Swapping side chains in a nanobody against a Shimia DUF6455 protein

The starting design was a nanobody (VHH) modelled against a DUF6455 domain-containing protein from Shimia, possibly just one domain of it.

Target: MPDIAKMKRHASLVDTAAARLGIDLEEQALSGALRFDEISDAVLKCMSCTNPDDCAHWLSRNEPVAESPPVYCRNKSLMRRLKEVPA

Starting nanobody: QVQLQESGGGLVQAGGSLRLSCAASGSSFYLLDAGWYRQAPGKLRELVAAILVYDTTMYADSVKGRFTISRDNAKNTVYLQMNSLKAEDTAVYYCNAAVLIDDEVGGYWGQGTQVTVSS

Predicted structure:
Amino acid sequence: MPDIAKMKRHASLVDTAAARLGIDLEEQALSGALRFDEISDAVLKCMSCTNPDDCAHWLSRNEPVAESPPVYCRNKSLMRRLKEVPA
Amino acid sequence: QVQLQESGGGLVQAGGSLRLSCAASGSSFYLLDAGWYRQAPGKLRELVAAILVYDTTMYADSVKGRFTISRDNAKNTVYLQMNSLKAEDTAVYYCNAAVLIDDEVGGYWGQGTQVTVSS
Repeated sequence: MPDIAKMKRHASLVDTAAARLGIDLEEQALSGALRFDEISDAVLKCMSCTNPDDCAHWLSRNEPVAESPPVYCRNKSLMRRLKEVPA
Repeated sequence: QVQLQESGGGLVQAGGSLRLSCAASGSSFYLLDAGWYRQAPGKLRELVAAILVYDTTMYADSVKGRFTISRDNAKNTVYLQMNSLKAEDTAVYYCNAAVLIDDEVGGYWGQGTQVTVSS
């Protein structure tokens, strides 16, 4: 049985990181750009992160929209895809 | 592996209600995030409602207040209660779920169930 409390914590980190990059994950899911297996996978990847405290610190700063996630983020490829605007 | 089976579709008059069910079956799996998509002829498939493993829900604006998603984890089943149905709700409804097997996440789709709302 997966650790639901840890999943909730990391889902919050993923959502906040996306928001810091200008991405609304709920809107991406509703538009069809983001599938449920991608959401679940992103949370599990975040749960295996070796730098969660550093990520939380980065997210706690009240700063303008960032261009990229921290280099250690296991979800950086997903975030880059979602950040791109169709031509 | 895992199979998703939708049921509960059919023909209903505008203003009516239907309840869709999506039952997951298989060996040694855990149902994570799940939801319902719909596709009308000539249109793109759209997310209708989702329920995450920690019970957070999302709804398309077009169905808010009329549809309710829920889950019964003991039965590995996701439900969509559809009230105040409109002709615009006519579509094939597909269950989609993220499933955990041996620490890997896979995405699964049902075959779809037709919902037809007559005026």

Residues are numbered sequentially along each chain, not by an antibody scheme. The nanobody's Tyr37, Leu47, Ala50 and Asn96 gathered around target Phe36. CDR1 reached target Met1, Pro2 and Ser40, CDR2 met target Met7, Lys8, Ala11 and Glu26, and CDR3 touched target Pro2, Asp37, Ser40 and Leu44.

All structures and outcomes here are computed, with no affinity measurements behind them. Each step made swaps in the reference, the best design up to then, and was compared with it.

1. With D33P, G35Y and L100M, predicted affinity was far lower, and no reliable pose emerged. In CDR1, Asp33 had hydrogen-bonded to target Ser40, which proline cannot do, and tyrosine may have crowded the space between Gly35 and target Phe36. CDR3 Leu100 had rested on target Pro2. The starting design remained the reference.

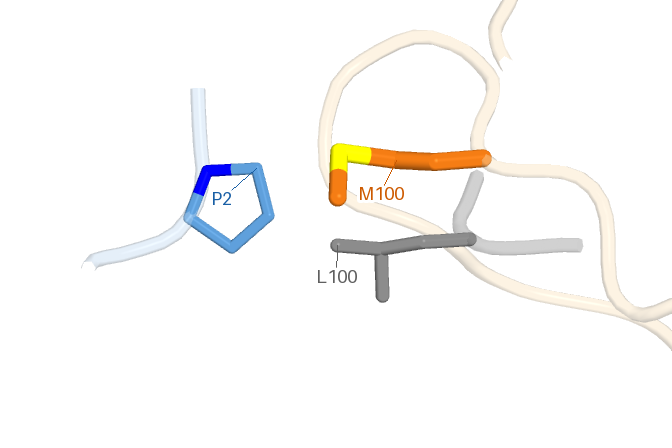
L100M, overlaid on the earlier pose near target Pro2, with the old side chain gray, the new one orange and target residues blue. Here and below, any dashes link polar atoms that lie close in one sampled model; the discussion ignores those that don't recur across predictions.

2. Y59I, A98G and L100F were predicted to be strongly deleterious, again leaving the pose uncertain. Glycine removed the methyl group that Ala98 had set against target Asp37, and phenylalanine may have been too bulky beside target Pro2. CDR2 Tyr59 had only grazed target Leu30. All three were discarded.

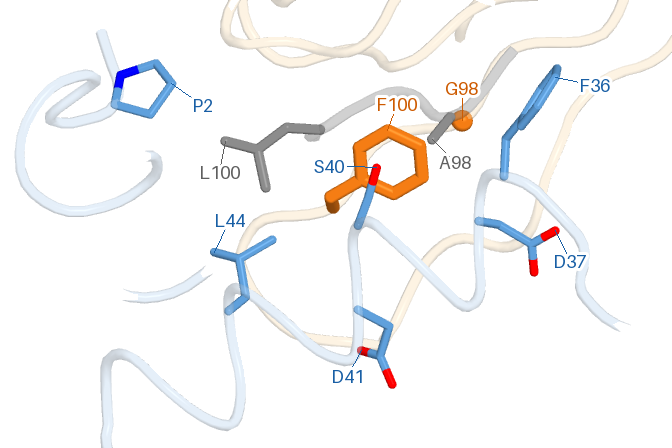
L100F and A98G, overlaid on the earlier pose, with target Pro2, Phe36, Asp37 and Ser40.

3. Predicted affinity increased with M58F and A98S. In CDR2, Phe58 extended methionine's contact with target Glu26 to Ala29 and Leu30, a nonpolar patch suited to a ring. In CDR3, Ser98 stayed against target Asp37, reached Phe36 and hydrogen-bonded to Ser40. Either swap could have supplied the gain, and the pair entered the reference.

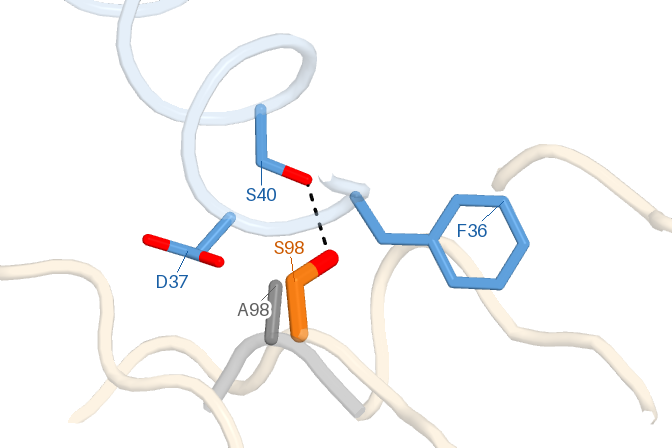
A98S beside target Phe36, Asp37 and Ser40.

4. Y30R and G35R had a large negative predicted effect, and the complex could not be placed with confidence. CDR1 Tyr30 had lain on target Pro2 and Ile4, and Gly35 near target Phe36. Long, charged side chains probably suited these nonpolar surroundings poorly, and neither was kept.

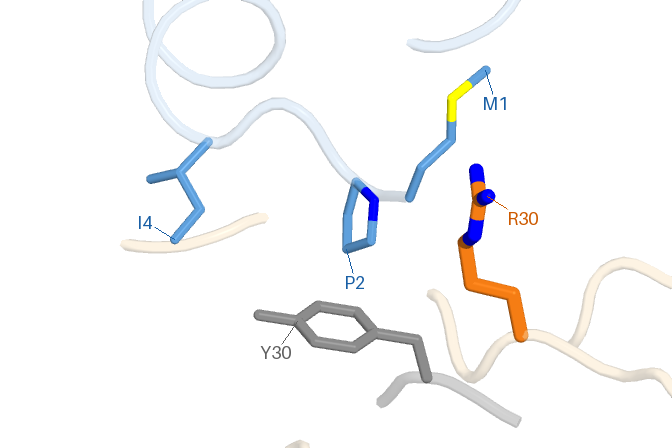
Y30R with target Met1, Pro2 and Ile4.

5. Y54D, F58L and S98A were predicted to destabilize the complex greatly, and no dependable pose was found. Tyr54 had covered target Lys8 and Ala11. Leucine replaced the ring on target Glu26, Ala29 and Leu30, while alanine removed the hydroxyl bonded to target Ser40. The cause could not be singled out, and the reference stood.

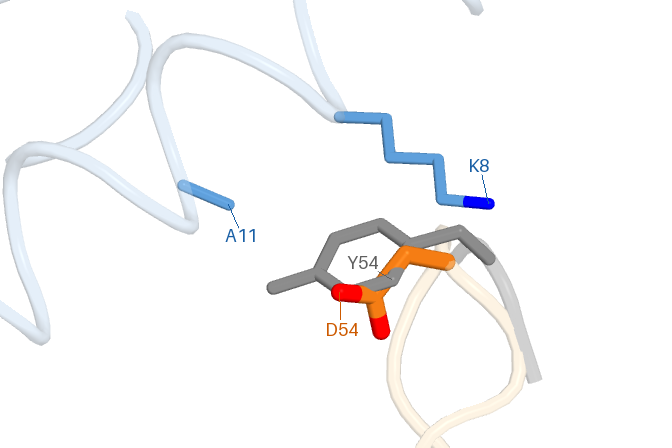
Y54D, overlaid on the earlier pose, with target Lys8 and Ala11.

6. Y54D with G107S gave higher predicted affinity. Asp54 kept tyrosine's contacts with target Lys8 and Ala11, and its charge may have suited the lysine, although no salt bridge appeared. CDR3 Ser107 settled against target Asp37, which glycine had only brushed. Binder Asp33 gained a hydrogen bond to the backbone of target Ser40, and the backbone of binder Tyr59 gained one to target Glu26. Phe58 shifted from target Leu30 to Leu25. Both swaps were adopted, suggesting that Y54D alone did not explain step 5.

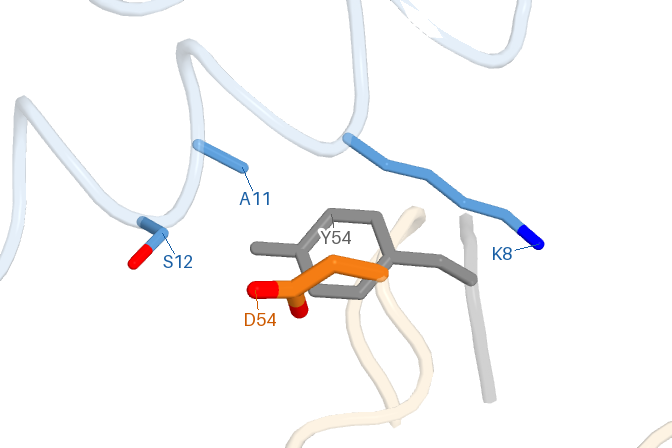
Y54D beside target Lys8, Ala11 and Ser12.

7. Predicted affinity decreased with L32I and S98N. CDR1 Ile32 kept leucine's contact with target Met7 but lost Ser40. Asn98 hydrogen-bonded to target Ser40 and the Phe36 backbone, yet framework Tyr37 and Leu47 left that phenylalanine, and Asp33 lost its bond to the target's backbone. The new hydrogen bond apparently did not repay these losses, and the reference was unchanged.

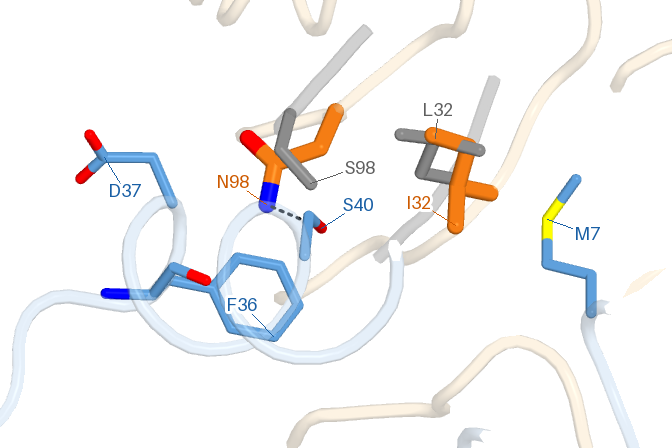
S98N and L32I with target Met7, Phe36, Asp37 and Ser40.

8. A34S and F58D made predicted affinity much lower. Ser34, like alanine, hardly met target Phe36. Asp58 gave up target Leu25 and Ala29 and brought negative charge near target Asp24 and Glu27, making repulsion a likely cause. Tyr59 also lost its bond to target Glu26. Despite a new salt bridge from binder Asp55 to target Lys8, the variant was dropped.

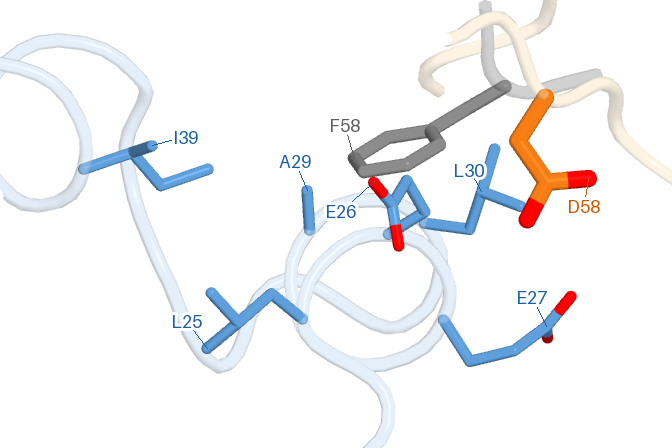
F58D among target Leu25, Glu26, Glu27, Ala29 and Leu30.

9. The predicted effect of G35S, L52F and F58L was strongly negative. Ser35 and CDR2 Phe52 both pressed on target Phe36, while Leu58 touched target Glu26 and Leu30 but not Leu25 or Ala29. Binder Asp33 lost target Phe36 and its bond to the Ser40 backbone, so the added bulk may have displaced CDR1. None was retained.

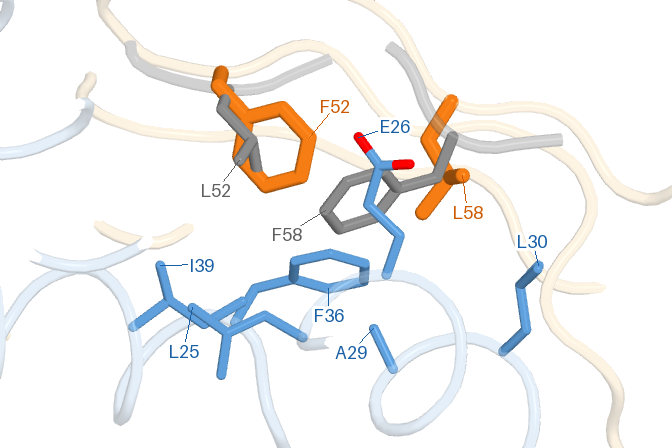
F58L and L52F with target Leu25, Glu26, Ala29, Leu30 and Phe36.

10. Y30I and S107R were predicted to be highly deleterious. Ile30 kept target Pro2 but traded Ile4 for Met1. Arg107 formed a salt bridge with target Asp37, but also approached the like charge of target Arg35. Ser98 lost target Phe36 and its hydrogen bond to Ser40, and Val105 left target Asp37, suggesting a disturbed CDR3. The reference held.

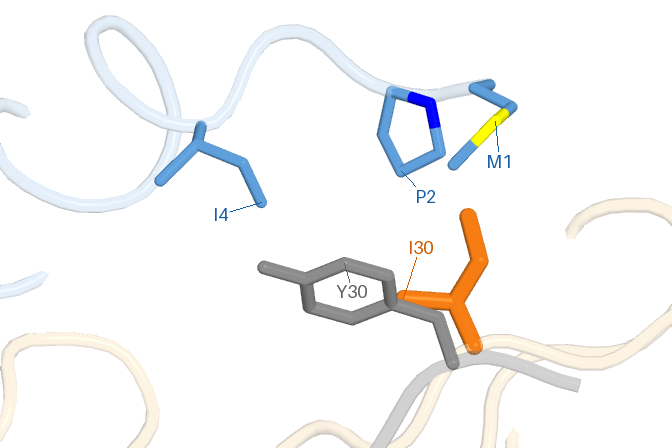
Y30I near target Met1, Pro2 and Ile4.

11. N96L and D103L, both in CDR3, lowered predicted affinity. Leu96 touched target Phe36 as asparagine had, and position 103 still only skimmed target Leu44. Meanwhile, binder Val53, Ser98 and Val105 lost target Met7, Phe36 and Asp37, respectively. The greasier side chains brought no new partners and were set aside.

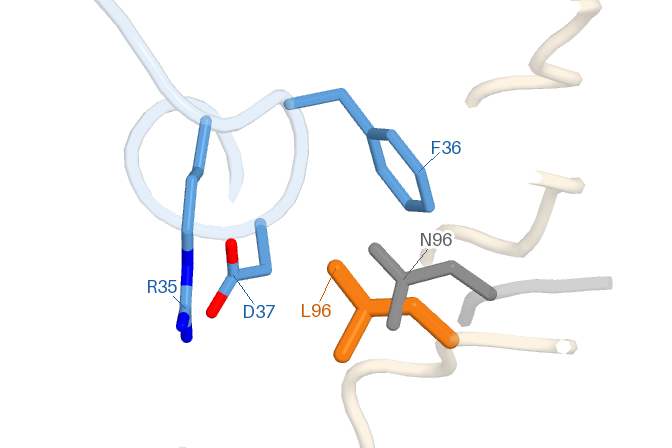
N96L beside target Arg35, Phe36 and Asp37.

12. F58L and V105L were predicted to destabilize the complex. Leu105 added target Asp41 to valine's contacts with Asp37, Ser40 and Leu44, but Leu58 held only target Glu26. The backbone hydrogen bonds involving binder Asp33 and Tyr59 also disappeared. F58L had now featured in three losing variants, making it the likelier culprit. Neither swap went forward.

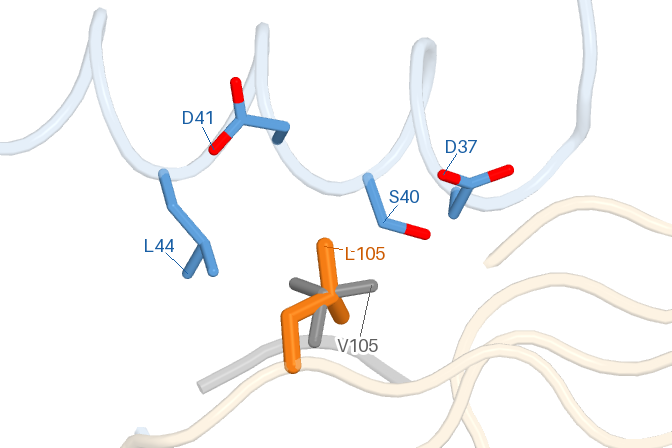
V105L against target Asp37, Ser40, Asp41 and Leu44.

13. Y59F, D102G and V105I were predicted to be beneficial. Phe59 preserved the bond to target Glu26, which used the binder's backbone and needed no hydroxyl. Ile105 added target Asp41, this time with Phe58 in place, although binder Leu32 left target Ser40. Position 102 made no lasting contact before or after. Fuller packing at 105 was a plausible, unproven explanation, and all three joined the reference.

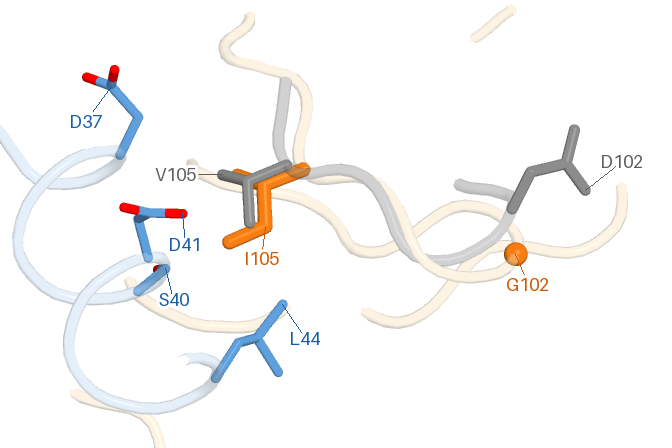
V105I and D102G with target Asp37, Ser40, Asp41 and Leu44.

14. L31I in CDR1 and V99I in CDR3 were predicted to be neutral. Neither position engaged the target steadily in either form, which probably explained the tolerance. Leu32 regained target Ser40 without evident benefit, so the reference stayed.

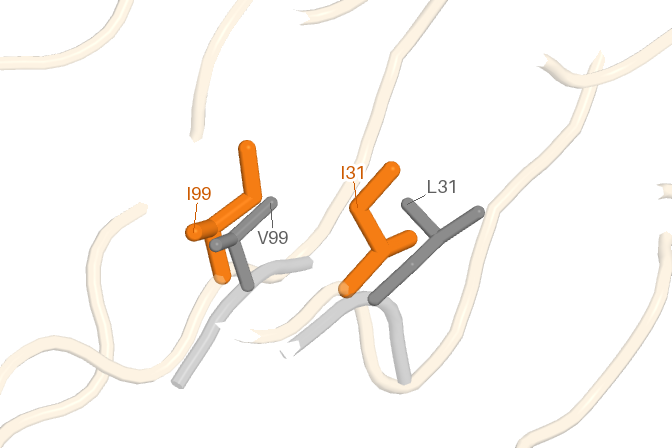
L31I and V99I, with no target residue close enough to draw.

15. Predicted affinity decreased sharply with Y30F and S107R. Phe30 preserved tyrosine's contacts with target Pro2 and Ile4. Arg107 again paired with target Asp37 while nearing target Arg35, and Ser98 and Ile105 lost target Phe36 and Asp37, respectively. This echo of step 10 pointed toward the arginine, and both swaps were rejected.

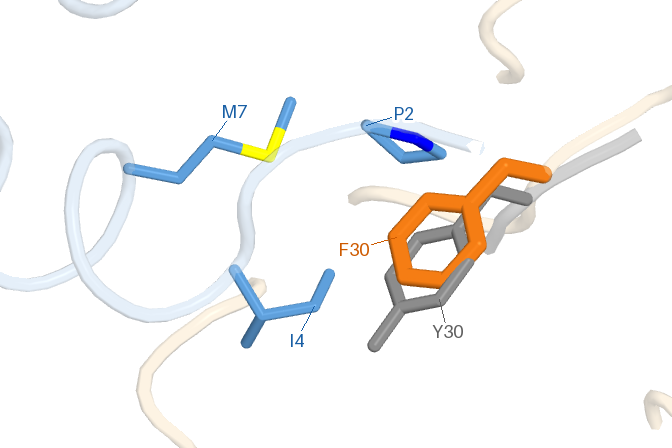
Y30F beside target Pro2, Ile4 and Met7.

16. E104G and G106R left predicted affinity essentially unchanged. Neither CDR3 position had a steady partner before or after, so the charge changes presumably fell outside the interface. Tyr30 picked up target Met1, but the reference was not replaced.

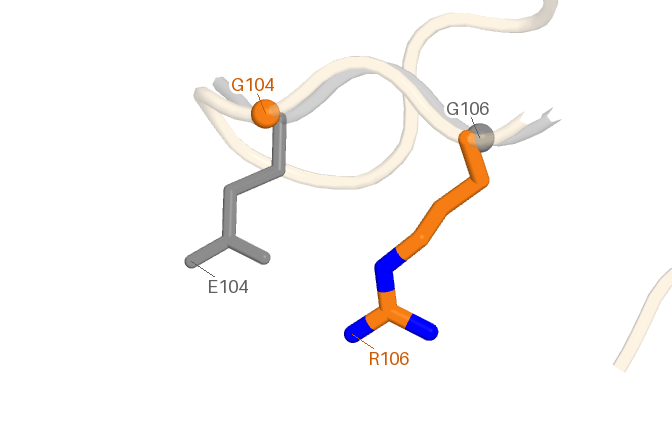
E104G and G106R, with no target residue within drawing range.

17. For Y30K and L100T, predicted affinity was far lower. Lys30 touched target Met1 and hydrogen-bonded to the Pro2 backbone, but gave up tyrosine's packing on Pro2 and Ile4. Thr100 lost leucine's hold on target Pro2 as well. Uncovering this nonpolar patch from both sides probably outweighed the new bond, and the swaps were discarded.

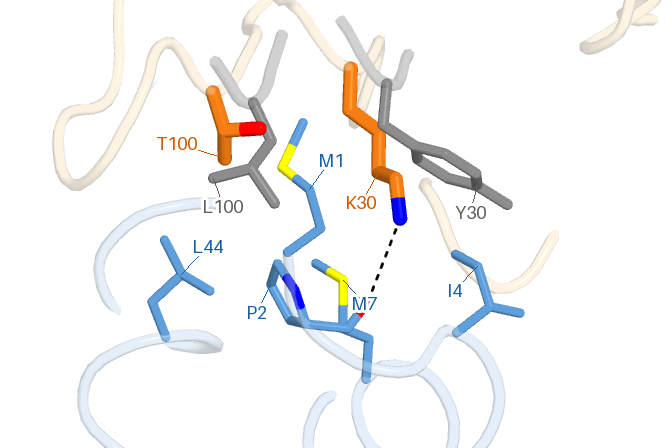
Y30K and L100T with target Met1, Pro2, Ile4, Met7 and Leu44.

The best design was the reference from step 13, carrying Y54D, M58F, Y59F, A98S, D102G, V105I and G107S. Its predicted affinity was far higher than the starting design's, and its interface was modelled with confidence.

Final nanobody: QVQLQESGGGLVQAGGSLRLSCAASGSSFYLLDAGWYRQAPGKLRELVAAILVDDTTFFADSVKGRFTISRDNAKNTVYLQMNSLKAEDTAVYYCNASVLIGDEIGSYWGQGTQVTVSS

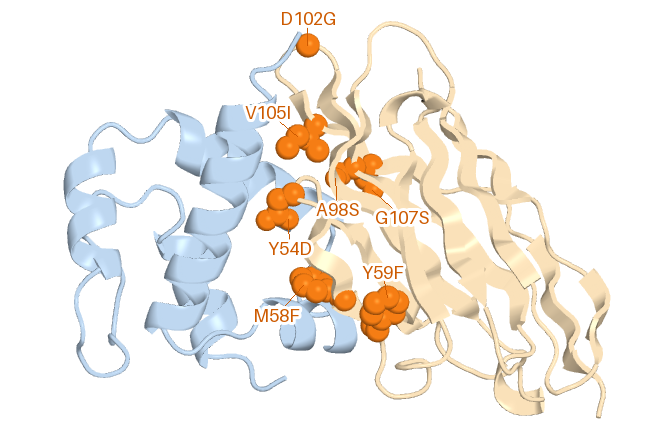
The final complex, with the target pale blue, the binder pale orange and side chains differing from the start as orange spheres.

The predictions favored a binder that enclosed target Phe36 with Tyr37, Leu47, Ala50 and Asn96, and offered target Ser40 hydrogen bonds from Asp33 and a small Ser98. They favored an aromatic ring at binder position 58 over target Leu25, Glu26 and Ala29, next to the backbone bond from position 59. Along the target's Asp37 to Leu44 stretch, nonpolar Ile105 and compact Ser107 fitted well. Toward the target's N-terminus, Tyr30 and Leu100 covered Pro2, Leu32 and Val53 met Met7, and an aspartate at binder position 54 was accommodated beside Lys8.

Because swaps always came in groups, the cautions are inferences. The predictions argued against leucine or negative charge at binder position 58, arginine at 107, a side chain at Gly35, and stripping the nonpolar cover from target Pro2. A new salt bridge or hydrogen bond did not rescue designs that lost established packing.